User: The target is bacterial ribonuclease VapC: MMALDTNVIVRFLVRDDEAQSNLVYKRLKKAELERERLFVPLVVMLETLWVLESAYNLSRDAILSAIEGLRQMSILEIEADQVLERVAESANGMDADLSDLLIMHSAAASGCEAVLTFDKKASRLEFFRMLK
The starting design is a 65-residue minibinder: MTIEERVEFSLEFMGELSEAFSAVLKALEENGETEELRELWKYISDLDDSAFNIVFETPKKEEKQ

Folding the sequences together gives this model.
């Protein structure tokens, strides 16, 4: 099973390099035709989130929609998909950063009782606790 | 198109392709038309190639900013 790196996913989504973006599309179309599954590590999803925000200035809603769209692609096997599902569910009507939600749900999936932080905004979430 | 619109469109475009292949396969399997599956599959793939070239081979200057 082949895996995708962040830059491949970003080229598919943003199409800011025509040649690379066309190569990615052809590879994904081949996977669709052959019913191949392509693995996406959770760290790649996290990096994609950051790249879309920091390099491309996408809004929170656009980033969330992109992540949900990737989760719905049948050819993508996303590591810890249930974590991303919970991020999407908890993001509705909430001001929490998506990366903090990802941290929270990843920790919860591993059986943690809370996340320690120095980040006051993150500590608004019940699962986060200010260190000290 | 804005970058946000490009992201949304890329996902929608791939999603429509996936649905078309799945729907055709399901319909042909349910009706027992297995040898037509290859012809319809090829037709959808060729349409997708044509649509892709129209949509994503547009001669706009998106990188020169």
């Amino acid at each position: 099973m082949m895996a995708l790196d962040t830059n491949v996913i970003v080229r598919f989504l943003v199409r800011d390099d025509e040649a690379q973006s066309n190569l990615v599309y052809k590879r994904l179309k081949k996977a669709e035709l052959e019913r191949e599954r392509l693995f996406v590590p959770l760290v790649v999803m996290l990096e994609t989130l950051w790249v879309l925000e920091s390099a491309y200035n996408l809004s929170r809603d656009a980033i969330l929609s992109a992540i949900e769209g990737l989760r719905q692609m049948s050819i993508l096997e996303i590591e810890a998909d249930q974590v991303l599902e919970r991020v999407a569910e908890s993001a509705n009507g909430m001001d929490a950063d998506l990366s903090d939600l990802l941290i929270m749900h990843s920790a919860a999936a591993s059986g943690c009782e809370a996340v320690l932080t120095f980040d006051k905004k993150a500590s608004r979430l019940e699962f986060f606790r200010m260190l000290k | 198109m804005t970058i946000e619109e490009r992201v949304e469109f890329s996902l929608e475009f791939m999603g429509e392709l996936s649905e078309a292949f799945s729907a055709v396969l399901k319909a042909l399997e349910e009706n027992g038309e297995t040898e037509e599956l290859r012809e319809l599959w090829k037709y959808i793939s060729d349409l997708d190639d044509s649509a892709f070239n129209i949509v994503f081979e547009t001669p706009k200057k998106e990188e020169k900013q």
How does it sit?

Advisor: Two helices lie against VapC. The first covers a hydrophobic patch around target Phe12 and Leu13, while the second meets target Arg15, Asn22, Tyr25 and Lys29. All structures and binding outcomes here come from computation rather than experiment.

User: What happens with tyrosine in place of the binder's Glu4 and histidine in place of Leu17?

Advisor: Predicted affinity decreases sharply. Glu4 hydrogen-bonds to target Ser59, and Leu17 rests against target Lys29. Losing either may matter, but the mutant cannot be placed reliably.

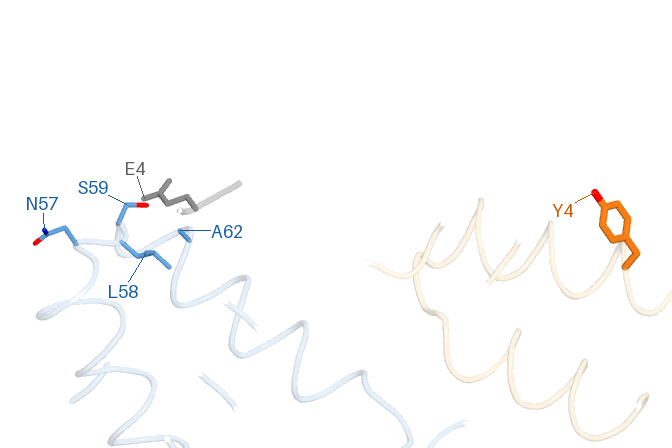
Tyrosine (orange) in place of Glu4 (gray), overlaid on the earlier pose, with target Leu58, Ser59 and Ala62 in blue. The close-ups each come from a single predicted structure, whose polar contacts are dashed; only those that persist from model to model count as bonds in the text.

User: Phenylalanine in place of Arg6, and isoleucine in place of Asp48?

Advisor: The pair is predicted to be very damaging. Arg6 hydrogen-bonds to the backbone of target Val14, while Asp48 bonds to target Tyr25 and Lys29. The new pose is uncertain, but neither hydrophobic side chain could supply those bonds.

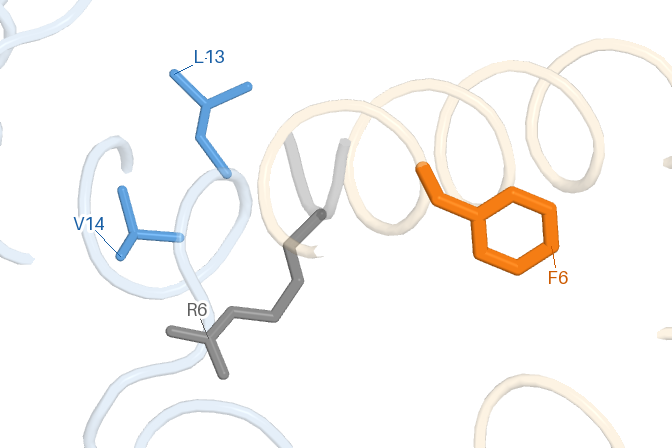
Phenylalanine in place of Arg6, overlaid on the earlier pose beside target Leu13 and Val14.

User: Glutamine in place of Leu17, and arginine in place of Phe56?

Advisor: Predicted affinity is lower. The original residues touch target Lys29 and Arg15, respectively. Two neighboring arginines might repel, though no dependable pose confirms it.

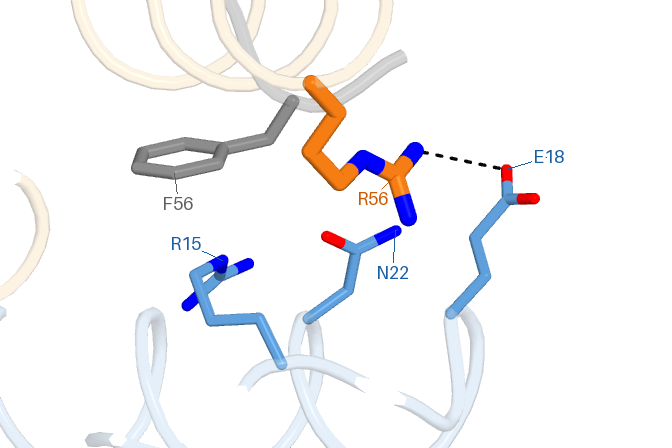
Arginine in place of Phe56, with target Arg15, Glu18 and Asn22.

User: Methionine in place of Val7, and tyrosine in place of Phe56?

Advisor: This mutant is predicted to bind more weakly. Val7 fits against target Leu13 and Val14, where methionine may be too long. With the new contacts unresolved, tyrosine could equally be responsible.

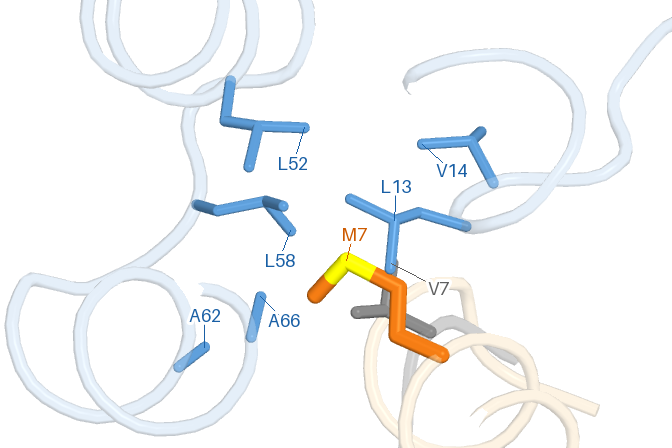
Methionine in place of Val7, with target Leu13, Val14 and Leu58.

User: Phenylalanine in place of Leu11, and asparagine in place of Ser45?

Advisor: The modelled interface deteriorates. Leu11 nestles among target Phe12, Leu13, Ala66, Gly69 and Leu70, and Ser45 hydrogen-bonds to target Lys29. Larger residues may fit poorly, although their placement is unclear.

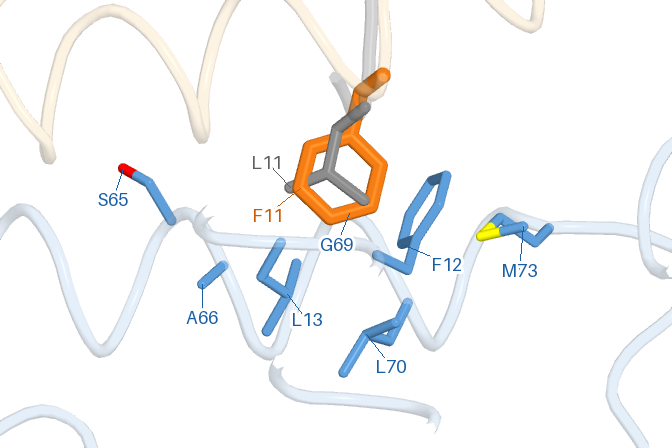
Phenylalanine in place of Leu11, with target Phe12, Leu13, Ala66 and Gly69.

User: Leucine in place of Phe21, and tyrosine in place of Phe52?

Advisor: Predicted affinity decreases. Phe21 contacts target Leu33, and Phe52 lies against target Arg15, Asn22 and Tyr25. Without a trustworthy pose, contacts cannot explain the loss.

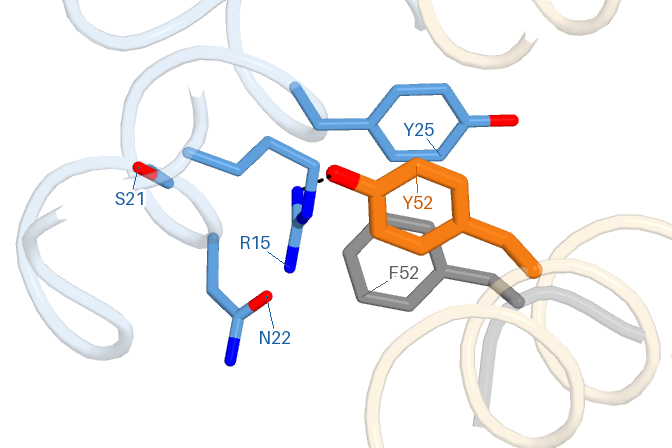
Tyrosine in place of Phe52, with target Arg15, Asn22 and Tyr25.

User: Leucine in place of Ser10, and glutamine in place of Phe52?

Advisor: Predicted affinity is far lower. Ser10 hydrogen-bonds to the target backbone at Phe12 and Leu13. Leucine lacks its hydroxyl, and glutamine gives up the aromatic ring. Both are plausible costs, though the pose is uncertain.

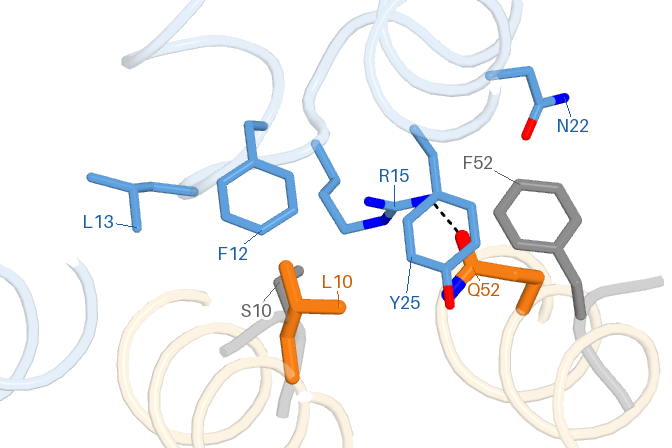
Leucine in place of Ser10 and glutamine in place of Phe52, with target Phe12, Leu13 and Tyr25.

User: Tryptophan in place of Ser10, and tyrosine in place of Ser45?

Advisor: These substitutions are predicted to be severely damaging. Both serines hydrogen-bond to the target, probably leaving little room for rings. No reliable arrangement emerges, and the start remains the working design.

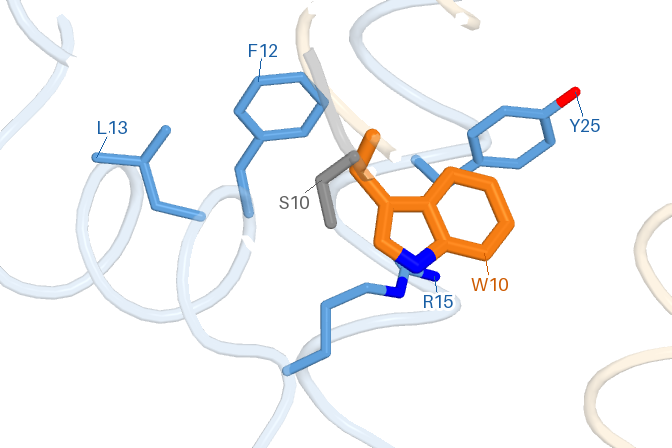
Tryptophan in place of Ser10, with target Phe12, Leu13 and Arg15.

User: Asparagine in place of Leu25, and tyrosine in place of Phe52?

Advisor: Predicted affinity increases greatly, making this the working design. Asn25 touches target Arg35, as leucine does. Tyr52 keeps a ring against target Tyr25 and adds hydrogen bonds to target Arg15 and Asn22. Its hydroxyl plausibly helps, suggesting that the earlier Tyr52 mutant suffers from losing Phe21, but no substitution is tested alone.

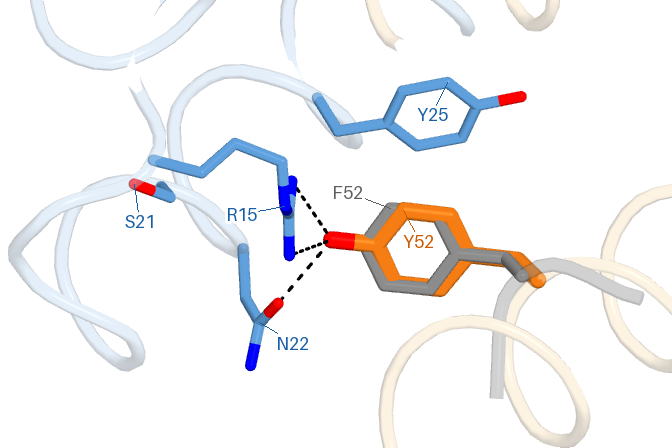
Tyrosine in place of Phe52, with target Arg15, Asn22 and Tyr25.

User: From there, aspartate in place of Tyr52, and glutamate in place of Phe56?

Advisor: The modelled interface deteriorates markedly. Neither acid keeps a stable contact, despite the positive charge of target Arg15, and binder Ser45 and Asp48 each lose a bond to target Lys29. Opposite charge apparently cannot replace ring packing.

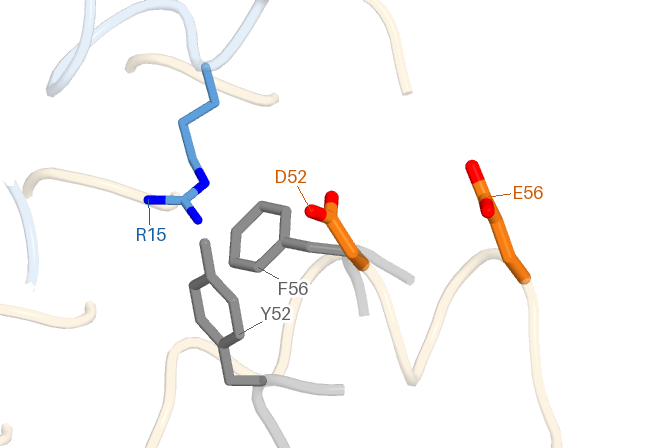
Aspartate in place of Tyr52 and glutamate in place of Phe56, with target Arg15 and the old binder overlaid on the new pose.

User: Asparagine in place of Ile3, and lysine in place of Trp41?

Advisor: This mutant is predicted to bind more tightly, and both substitutions carry forward. Asn3 trades isoleucine's contacts with target Val14 and Leu58 for a hydrogen bond to the backbone of target Tyr56. Lys41 touches target Leu33, like tryptophan, but also bonds to its backbone. Either new bond may help.

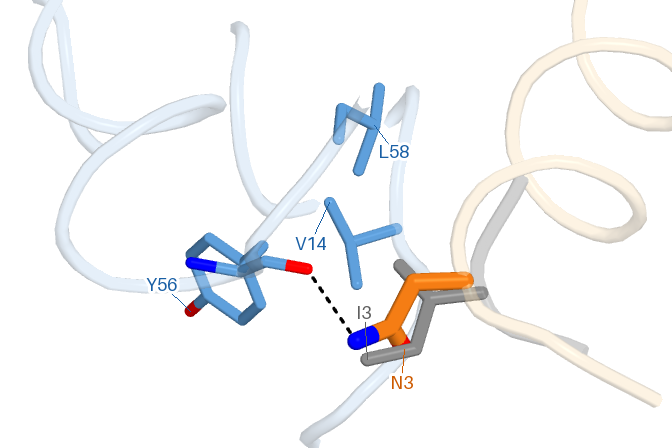
Asparagine in place of Ile3, with target Val14, Tyr56 and Leu58.

User: Glutamine in place of Arg6, and isoleucine in place of Phe13?

Advisor: Predicted affinity decreases steeply. Gln6 touches target Val14 and Arg15 but lacks arginine's hydrogen bonds to their backbone. Ile13 still meets target Tyr25, perhaps less effectively than a ring.

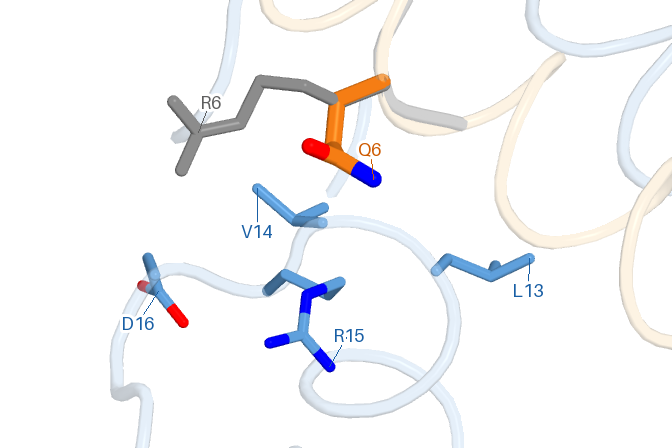
Glutamine in place of Arg6, with target Val14 and Arg15.

User: Glutamine in place of Asp48, and lysine in place of Phe56?

Advisor: The mutant is predicted to bind far more weakly. Neutral Gln48 loses the salt bridge to target Lys29, and Lys56 only grazes target Arg15. Binder Tyr52 also loses its bond to that arginine, so the harm seems to spread.

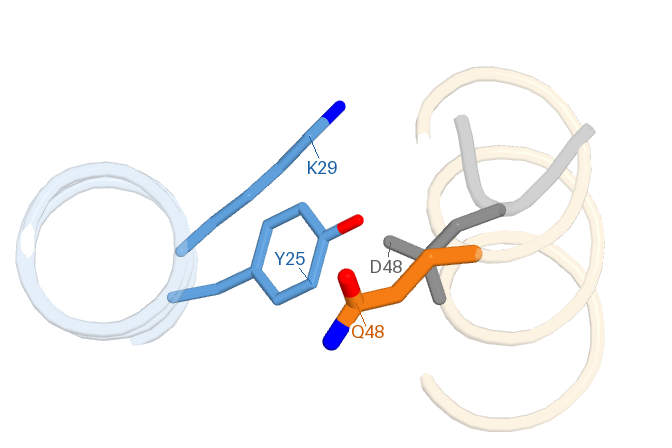
Glutamine in place of Asp48, with target Tyr25 and Lys29.

User: Leucine in place of both Glu4 and Ser45?

Advisor: That is predicted to be highly damaging. Leucine side chains cannot reproduce the hydrogen bonds to target Ser59 and Lys29, a likely cause, although the mutant's position is unresolved.

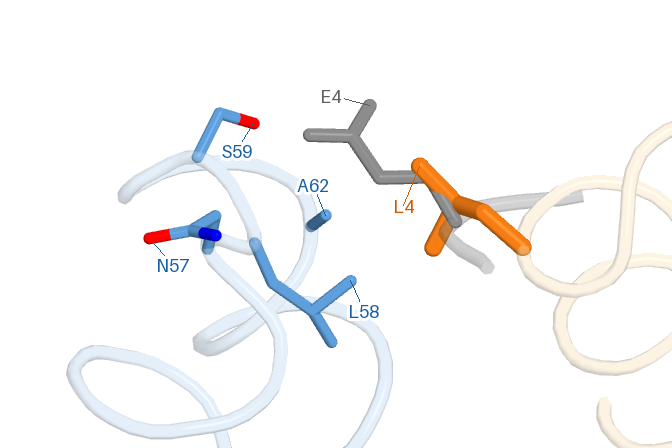
Leucine in place of Glu4, with target Leu58, Ser59 and Ala62.

User: Phenylalanine in place of Met14, and methionine in place of Leu28?

Advisor: The modelled interface improves, and both join the working design. Phe14 retains methionine's contacts with target Phe12, Tyr25 and Leu28 and also reaches target Met73 and Ile75, suggesting a better-filled hydrophobic pocket. Binder Met28, like the leucine it replaces, makes no lasting contact, but could contribute indirectly.

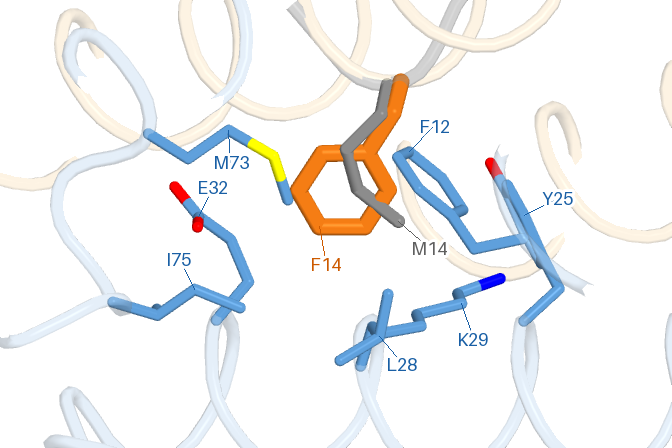
Phenylalanine in place of Met14, with target Phe12, Tyr25, Met73 and Ile75.

User: Methionine in place of Lys41, and aspartate in place of Phe56?

Advisor: Predicted affinity is lower, so neither is kept. Met41 touches target Leu33 without lysine's hydrogen bond. Asp56 loses the contact with target Arg15, and binder Tyr52 no longer bonds to that arginine. Each loss may contribute.

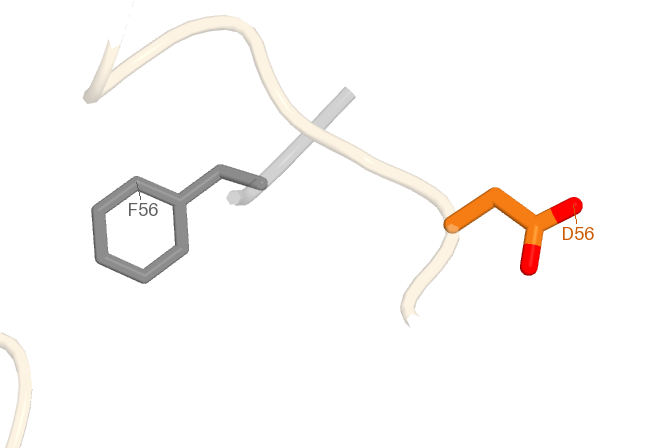
Aspartate in place of Phe56, with the old binder overlaid on the new pose and no target residue close enough to draw.

User: Which design is best overall?

Advisor: The one carrying Asn3, Phe14, Asn25, Met28, Lys41 and Tyr52, whose predicted affinity is far higher than the start's: MTNEERVEFSLEFFGELSEAFSAVNKAMEENGETEELRELKKYISDLDDSAYNIVFETPKKEEKQ

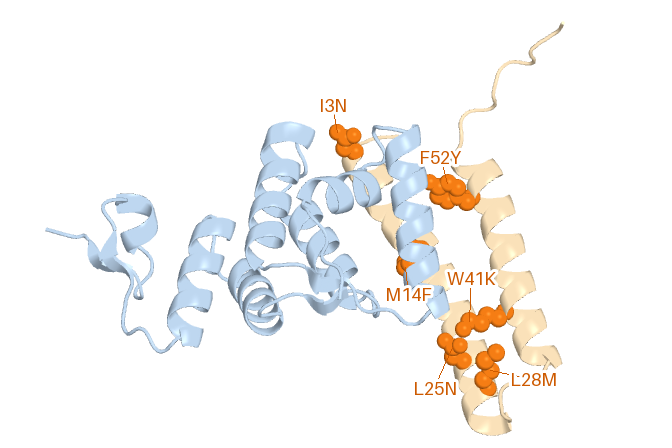
The final complex, with the target pale blue, the binder pale orange and the changed side chains as orange spheres.

User: What does this target want from a binder?

Advisor: Because substitutions come in pairs, individual preferences are inferred. On the first helix, the predictions favor hydrophobic Val7, Leu11 and Phe14 around target Phe12 and Leu13, with rings at binder positions 13 and 21. Asn3, Glu4, Arg6 and a small Ser10 supply hydrogen bonds to the target backbone.

On the second helix, they favor Lys41 bonding to target Leu33, a small polar Ser45 and acidic Asp48 at target Lys29, and aromatic Tyr52 and Phe56 against target Arg15. They disfavor bulk at binder positions 10 and 45, charge at 52 and 56, and hydrophobic replacements for side chains that hydrogen-bond to the target.